The binder covers a surface of the coenzyme Q-binding protein COQ10 START domain-containing protein, from the Terrabacteria group, where a helical face lies beside a stretch of strand and loop. Hydrophobic side chains there are mixed with polar and charged ones.

The target sequence is: MAHVKKSIYIHAPVEKVYALARDPNRWATFYVGLSEAEEITGHGEVGTVVKHHYLMAGMRFPVTSRVLVDSIGPTGAQWKGKIEGPLDGEQTWDYIPKNGGTEVTVSIDYTLPGAVLGRIANRLLVERIQERAMEQTLENLKILCEEGTG

The starting design is a 70-residue minibinder: SKELDEASKEFFMAADEYSNYDPKSSKKIQRELFDAKQSDKFTVEQKIEITRKFIKIAKEAGEKAKKEQQ

Here is the predicted structure of the unmutated complex.
Amino acid sequence: MAHVKKSIYIHAPVEKVYALARDPNRWATFYVGLSEAEEITGHGEVGTVVKHHYLMAGMRFPVTSRVLVDSIGPTGAQWKGKIEGPLDGEQTWDYIPKNGGTEVTVSIDYTLPGAVLGRIANRLLVERIQERAMEQTLENLKILCEEGTG
Amino acid sequence: SKELDEASKEFFMAADEYSNYDPKSSKKIQRELFDAKQSDKFTVEQKIEITRKFIKIAKEAGEKAKKEQQ
């Protein structure tokens, strides 16, 4: 069981940030290690299923993502998703309006099966790399949300 | 594209290693590749080739920076 929690401030309103981040056709443009979707059932709402791959530890894992929470209101937004396959994980994305922009916090819990762990020579390095990958994912999202801000 | 996905991850790994020695320069090349990959000017094949060039840049710059720390 591994846990990652990272935050970033984005100079764009929650509505713009969330609309981009919740769209499964956009995930691969900002999420480090996530492939383009091979199949999407749904449009991003709860129950949407995405079949794609996640690249980590030198491996390409076929995974299924399921949208569990897709919520936006006056106090912010929350997204929750679950990744299943040889790699299991659950993540929560919180979007809080702050000073005209958005504070985005992502929390991820993931589990590597024993067969995968046995192939990893340096587990601490892999965990550090996953933390940096999530930092870069948030920076990518920030870039996309802040570009073309007219 | 499977090939672009794999090249992109290889670049990330090289840039992450480079950042251990020169985080500012590594961040700069990460941003440059990100912008190129978002551009409408390039085909997927061209984005793969650009990504491979950035892998080489990151690995060579990282090795140079590592040796200079020794």

In the starting model, binder helix 1 meets the target's strand and loops through Lys2, Asp5 and Lys9, and its helical face through Phe12, Met13 and Asp16. Helix 2 adds Arg31, Phe34, Asp35 and Gln38. All structures and effects described here come from computation, with no experimental measurement. Each variant is compared with the parent sequence, the best design at that point.

Changing serine 1 to tyrosine greatly reduces predicted binding. Ser1, at the binder's N-terminus, only grazes target Glu36, and the variant cannot be placed reliably on the target. So marginal a contact does not explain the size of the loss.

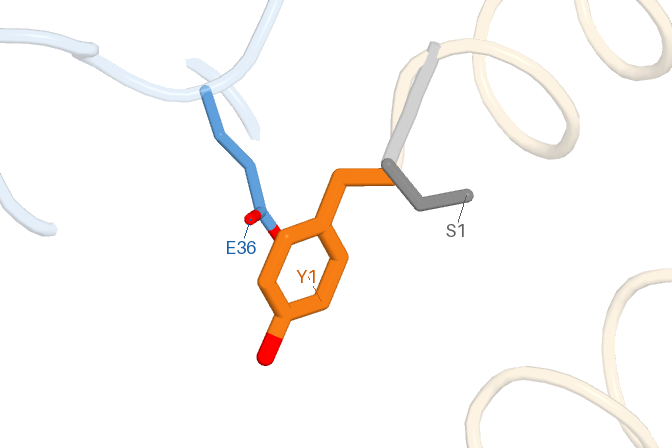
Serine 1 to tyrosine, overlaid on the parent pose near target Glu36, with the old side chain gray, the new one orange and target residues blue. Here and below, any dashes link polar atoms that lie close in one sampled model; only those that persist from model to model count as bonds in the text.

With phenylalanine 12 changed to valine, the design comes out far behind in the prediction. The Phe12 ring on helix 1 rests against target Val32, Arg132, Ala133 and Gln136, whereas the variant has no dependable binding position. Valine is probably too short to span these residues.

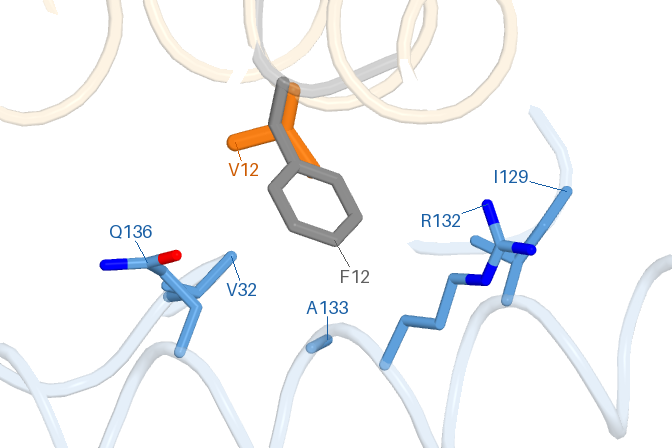
Phenylalanine 12 to valine, overlaid on the parent pose, with target Val32, Ile129, Arg132, Ala133 and Gln136.

Combining lysine 2 to glutamate with aspartate 5 to tryptophan sharply reduces predicted binding. In the parent sequence, Lys2 lies against target Arg60, while Asp5 forms a salt bridge with that arginine and touches target Ser35. The variant's placement is uncertain, and this pair alone cannot show which substitution is responsible.

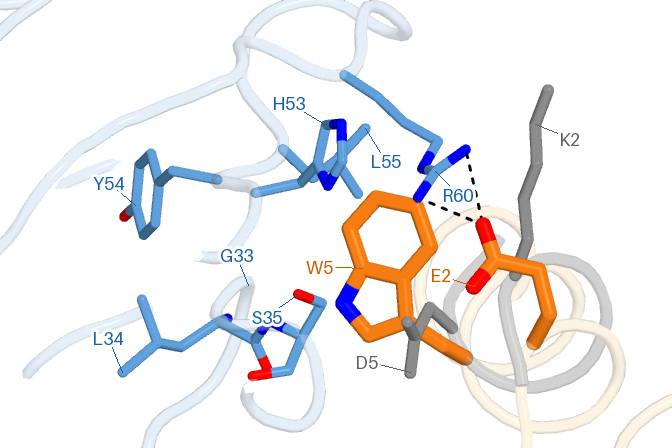
Lysine 2 to glutamate and aspartate 5 to tryptophan, with target Gly33 to Ser35, His53 to Leu55 and Arg60.

Phenylalanine 12 to tyrosine falls far behind in the prediction. No reliable arrangement replaces the original ring's contacts around target Val32 and Ala133. Tyrosine adds only a hydroxyl, which suggests that the site lacks either room or a hydrogen-bonding partner at the ring's tip.

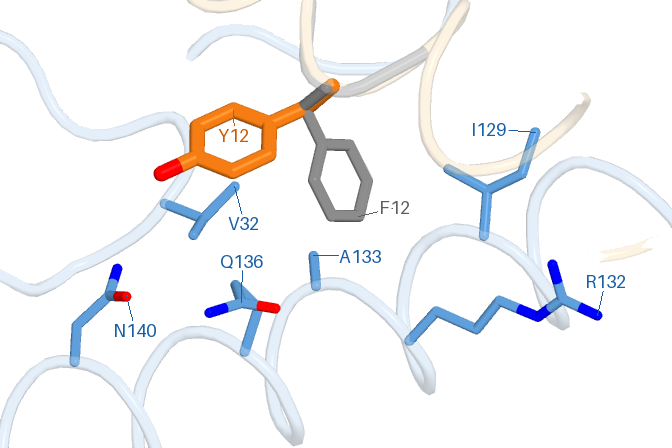
Phenylalanine 12 to tyrosine, overlaid on the parent pose, with target Val32, Arg132, Ala133, Gln136 and Asn140.

Lysine 2 to glutamate on its own leaves predicted binding much reduced. The parent's contact with target Arg60 gives way to an uncertain complex. This substitution could therefore account for the loss seen when it is paired with Trp5. The contacts do not say why, since glutamate would ordinarily be attracted to arginine.

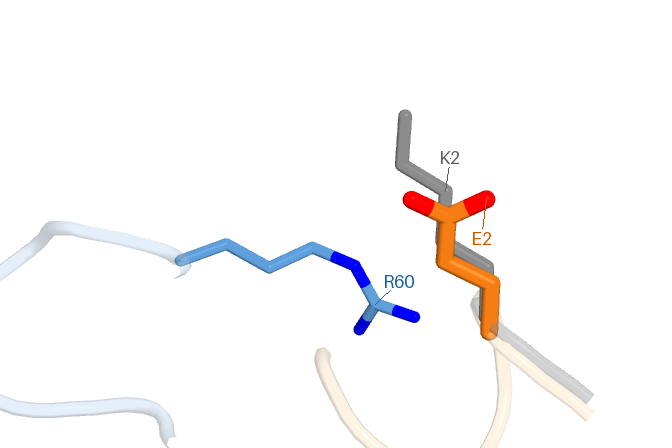
Lysine 2 to glutamate, overlaid on the parent pose beside target Arg60.

A variant carrying lysine 2 to tyrosine and aspartate 5 to glutamate comes out behind in the prediction. Both original residues contact target Arg60, and neither replacement can be located with confidence. Keeping a negative charge at position 5 is evidently not enough here, although the two effects cannot be separated.

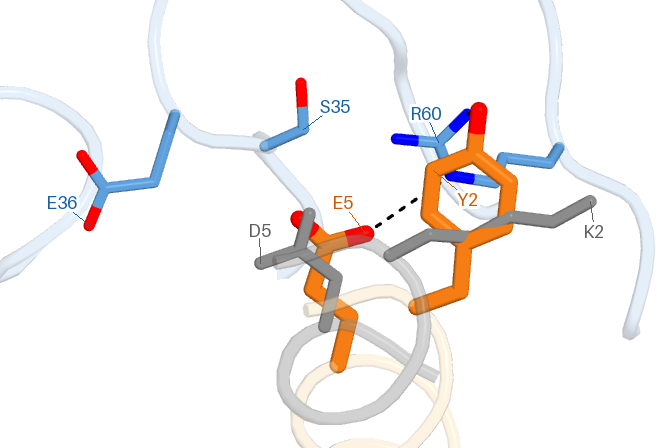
Lysine 2 to tyrosine and aspartate 5 to glutamate, with target Ser35, Glu36 and Arg60.

Predicted binding is greatly reduced by phenylalanine 34 to alanine. Phe34 projects from helix 2 onto target Asn140, Ile143 and Leu144, and without it the model finds no trustworthy pose. A methyl group presumably leaves most of this largely hydrophobic patch uncovered.

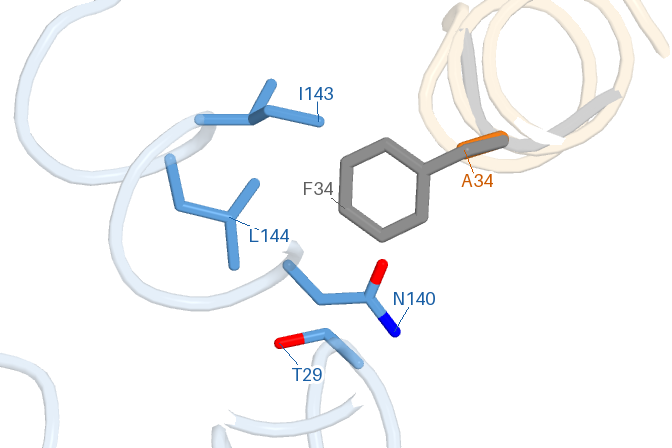
Phenylalanine 34 to alanine, overlaid on the parent pose, with target Thr29, Asn140, Ile143 and Leu144.

Phenylalanine 12 to proline puts the design far behind in the prediction. The ring that reaches between target Val32 and the helical face is gone, and the binding position is unresolved. Proline also lacks a backbone amide hydrogen, so it may distort helix 1.

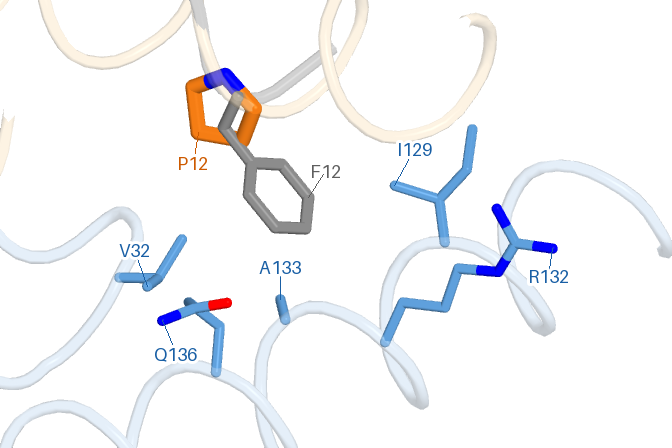
Phenylalanine 12 to proline, overlaid on the parent pose, with target Val32, Ile129, Arg132, Ala133 and Gln136.

Lysine 27 to asparagine leaves predicted binding essentially unchanged. Lys27, on helix 2, only brushes target Glu139. The variant is modelled in a different pose, with Asn27 in faint contact with target Ala28, Leu34, Ser35 and Glu36. These light contacts do not explain the shift, and the substitution is not kept.

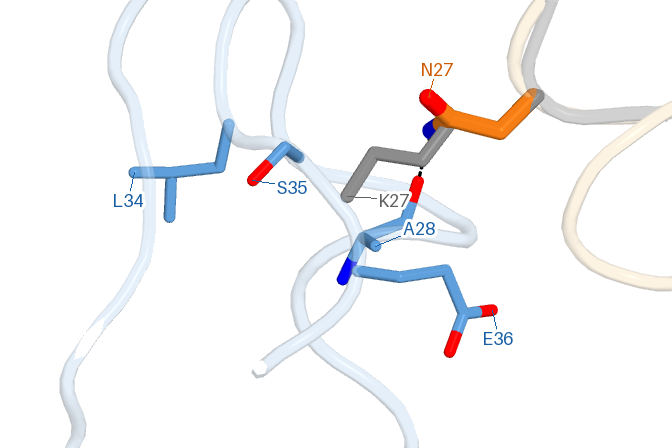
Lysine 27 to asparagine, with the old binder overlaid on the new pose near target Ala28, Leu34, Ser35 and Glu36.

When phenylalanine 34 is changed to valine, predicted binding is strongly reduced. As with alanine, no dependable interface replaces the ring's packing against target Asn140, Ile143 and Leu144. Hydrophobic character alone seems insufficient, and the reach and flat face of the ring probably matter.

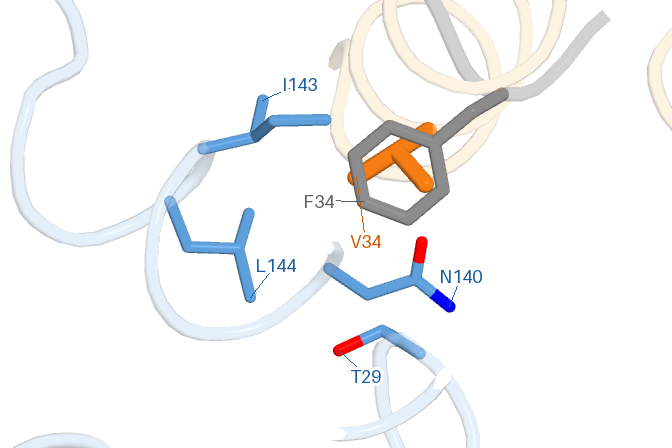
Phenylalanine 34 to valine, with target Thr29, Asn140, Ile143 and Leu144.

Together, glutamate 6 to tyrosine and phenylalanine 12 to leucine come out far behind in the prediction. Glu6 on helix 1 only skims target Leu55 and Arg60, while Phe12 is closely engaged, and the variant's contacts are uncertain. The loss fits the other results at position 12 but cannot be assigned to leucine alone.

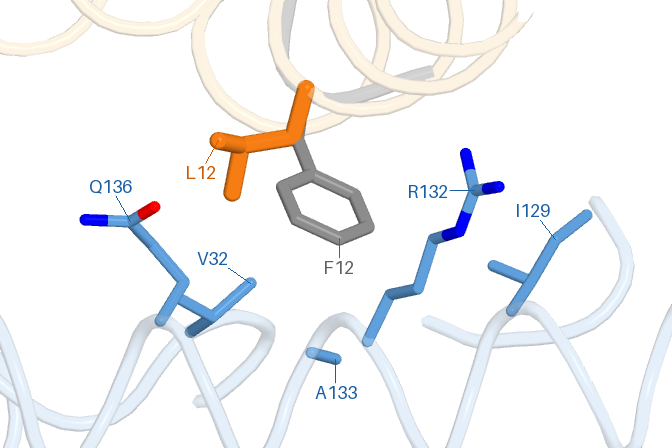
Phenylalanine 12 to leucine, overlaid on the parent pose, with target Val32, Ile129, Arg132, Ala133 and Gln136.

Changing lysine 9 to tyrosine greatly improves predicted binding. Lys9, on helix 1, lies against target Leu55 and hydrogen-bonds to its backbone. Tyr9 instead packs among target Val32, Gly33, Leu55 and Met56 and hydrogen-bonds to target Gln130. An aromatic ring likely fills this mostly nonpolar site better than a flexible, charged chain. Elsewhere, binder Glu6 settles against target Leu55, and binder Met13 loses contact with target Ile129. This variant becomes the parent sequence.

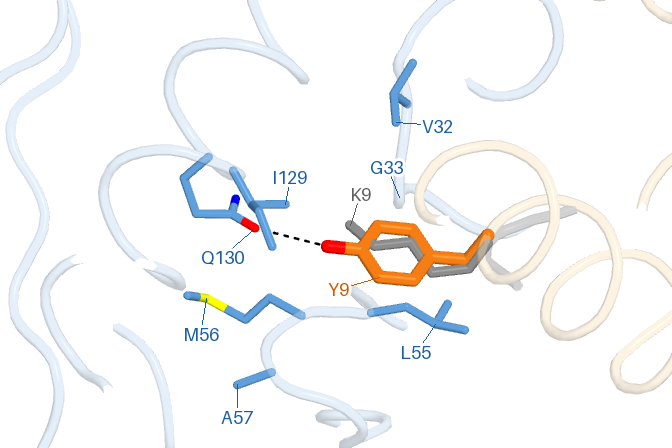
Lysine 9 to tyrosine, with target Val32, Gly33, Leu55, Met56 and Gln130.

A variant with aspartate 35 to leucine and phenylalanine 42 to tyrosine comes out ahead in the prediction. On helix 2, Asp35 holds a negative charge close to target Glu147, whereas Leu35 rests on target Ile143. Position 42, in a loop, makes no persistent target contact with either side chain. Trading repulsion for hydrophobic packing is a plausible cause, but neither substitution is tested alone.

Binder Met13 also regains target Ile129, and binder Gln30 meets target Gln136. The salt bridge from Asp5 to target Arg60 and the hydrogen bond from Tyr9 to target Gln130 are lost. Both substitutions are carried forward.

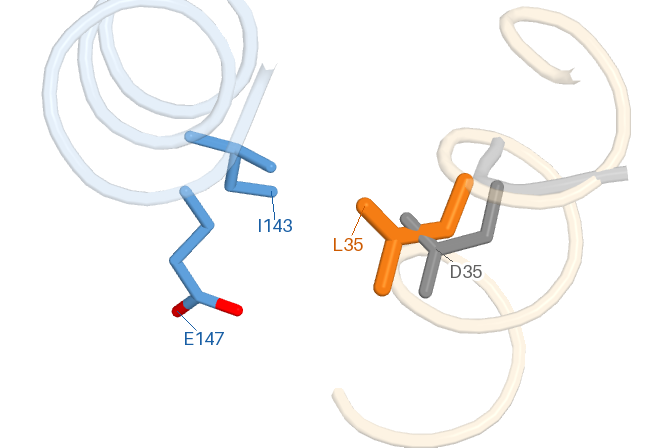
Aspartate 35 to leucine, with target Ile143 and Glu147.

Tyrosine 9 to phenylalanine comes out about level in the prediction. Either ring lies against target Val32, Gly33 and Leu55, while binder Phe12 exchanges contact with target Ile129 for Gln136. The hydroxyl appears dispensable, which points to ring packing as the advantage over lysine. The parent sequence keeps Tyr9.

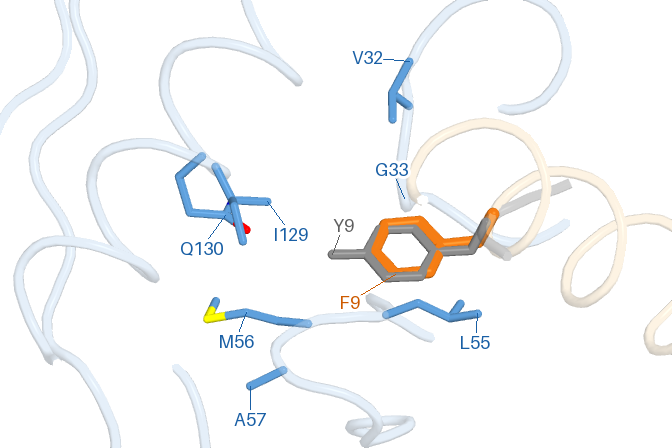
Tyrosine 9 to phenylalanine, with target Val32, Gly33, Leu55, Ala57 and Gln130.

Predicted binding is about the same after serine 1 to glutamine and aspartate 5 to phenylalanine. Ser1 in the current parent has a backbone hydrogen bond with target Glu36, and Gln1 has no lasting contact. Phe5 keeps the aspartate's contact with target Ser35 and adds Gly33, Leu34 and Leu55. Binder Tyr9 and Met13 gain contacts with target Ala57, but Lys2 and Asp16 stop packing against target Arg60 and Arg132, respectively. Gains and losses may cancel, and neither substitution is retained.

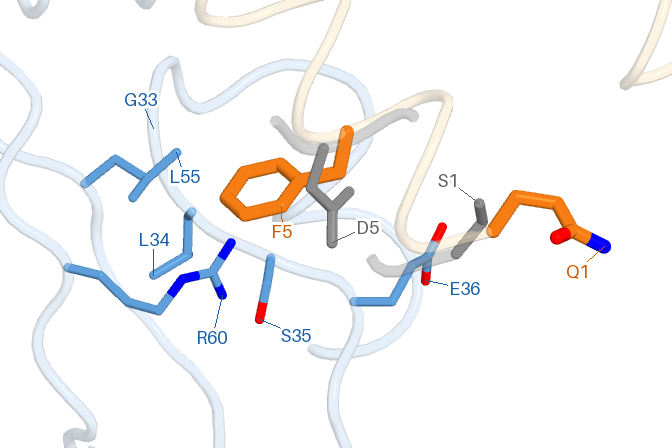
Serine 1 to glutamine and aspartate 5 to phenylalanine, with target Gly33 to Glu36, Leu55 and Arg60.

Glutamine 30 to glutamate makes no clear difference to predicted binding. Both side chains reach from helix 2 to target Gln136. Their similar shapes probably preserve the contact regardless of charge, and Gln30 stays.

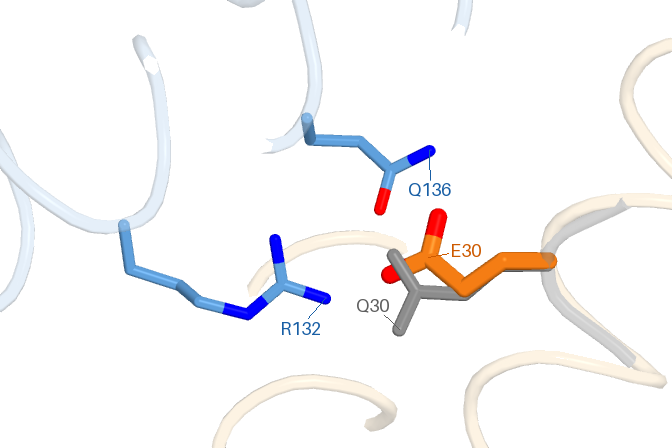
Glutamine 30 to glutamate, with target Arg132 and Gln136.

With aspartate 5 changed to tryptophan, predicted binding is improved. Asp5 in this parent touches only target Ser35. Trp5 spreads across target Gly33, Leu34 and Ser35 in the loop and His53, Tyr54, Leu55 and Arg60 in the strands, and hydrogen-bonds to the Gly33 backbone. The indole probably suits this site because it combines a broad face with a hydrogen-bond donor.

Binder Tyr9 now rests on target Ala57 and hydrogen-bonds to its backbone, while Lys2 loses contact with target Arg60. The result supports Glu2 as the liability in the earlier Trp5 pairing, although the rest of the binder has also changed. Trp5 joins the parent sequence.

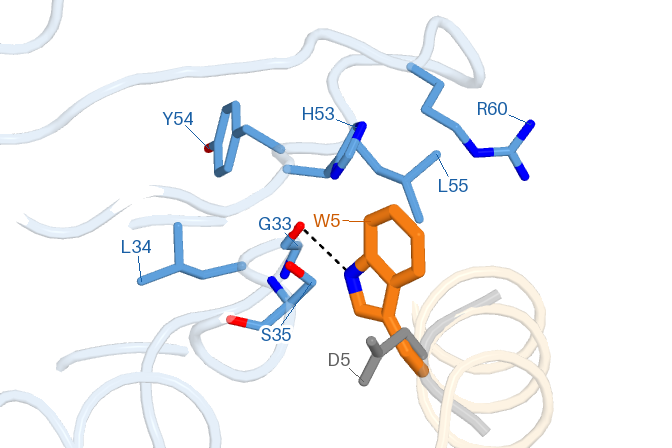
Aspartate 5 to tryptophan, with target Gly33 to Ser35, His53 to Leu55 and Arg60.

Glutamine 30 to asparagine leaves predicted binding effectively unchanged. The shorter amide still reaches target Gln136, though binder Asp16 loses a backbone hydrogen bond with target Arg132. Position 30 seems tolerant of modest changes in length as well as charge, and the parent sequence is retained.

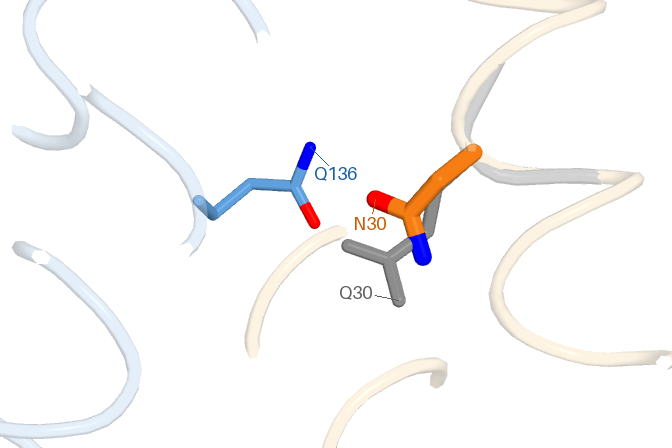
Glutamine 30 to asparagine, with target Gln136.

The best design overall carries aspartate 5 to tryptophan, lysine 9 to tyrosine, aspartate 35 to leucine and phenylalanine 42 to tyrosine. It comes out far ahead of the starting design in the prediction, with a confidently modelled interface.

Its sequence is: SKELWEASYEFFMAADEYSNYDPKSSKKIQRELFLAKQSDKYTVEQKIEITRKFIKIAKEAGEKAKKEQQ

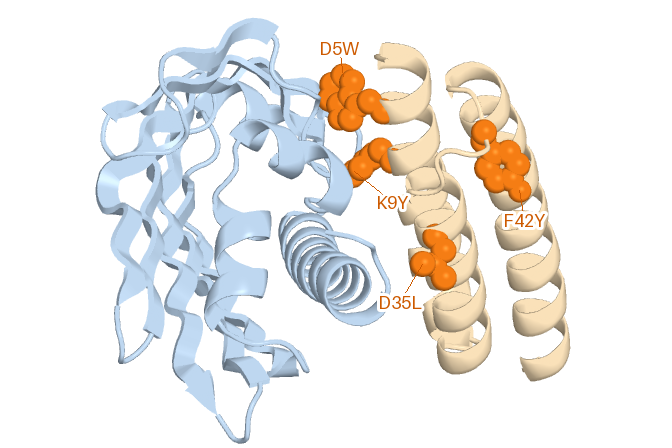
The whole final complex, with the target pale blue, the binder pale orange and side chains that differ from the start as orange spheres.

Against this target, the predictions favor a row of aromatic side chains on binder helix 1. Tryptophan suits position 5, across the target's loop and strands. Tyrosine or phenylalanine suits position 9, beside target Val32 and Leu55. Position 12 calls for phenylalanine, and even tyrosine is strongly disfavored. On helix 2, the predictions favor phenylalanine at position 34, over target Ile143 and Leu144, and probably leucine in place of an acid at position 35, near target Glu147.

Polar contacts border this core in the final model: binder Glu6, Asp16 and Arg31 form salt bridges with target Arg60, Arg132 and Glu147, respectively, although their individual contributions are untested. Position 30 accepts glutamine, glutamate or asparagine. The predictions argue against replacing Phe12, shrinking Phe34, or placing tyrosine at position 1 or glutamate at position 2.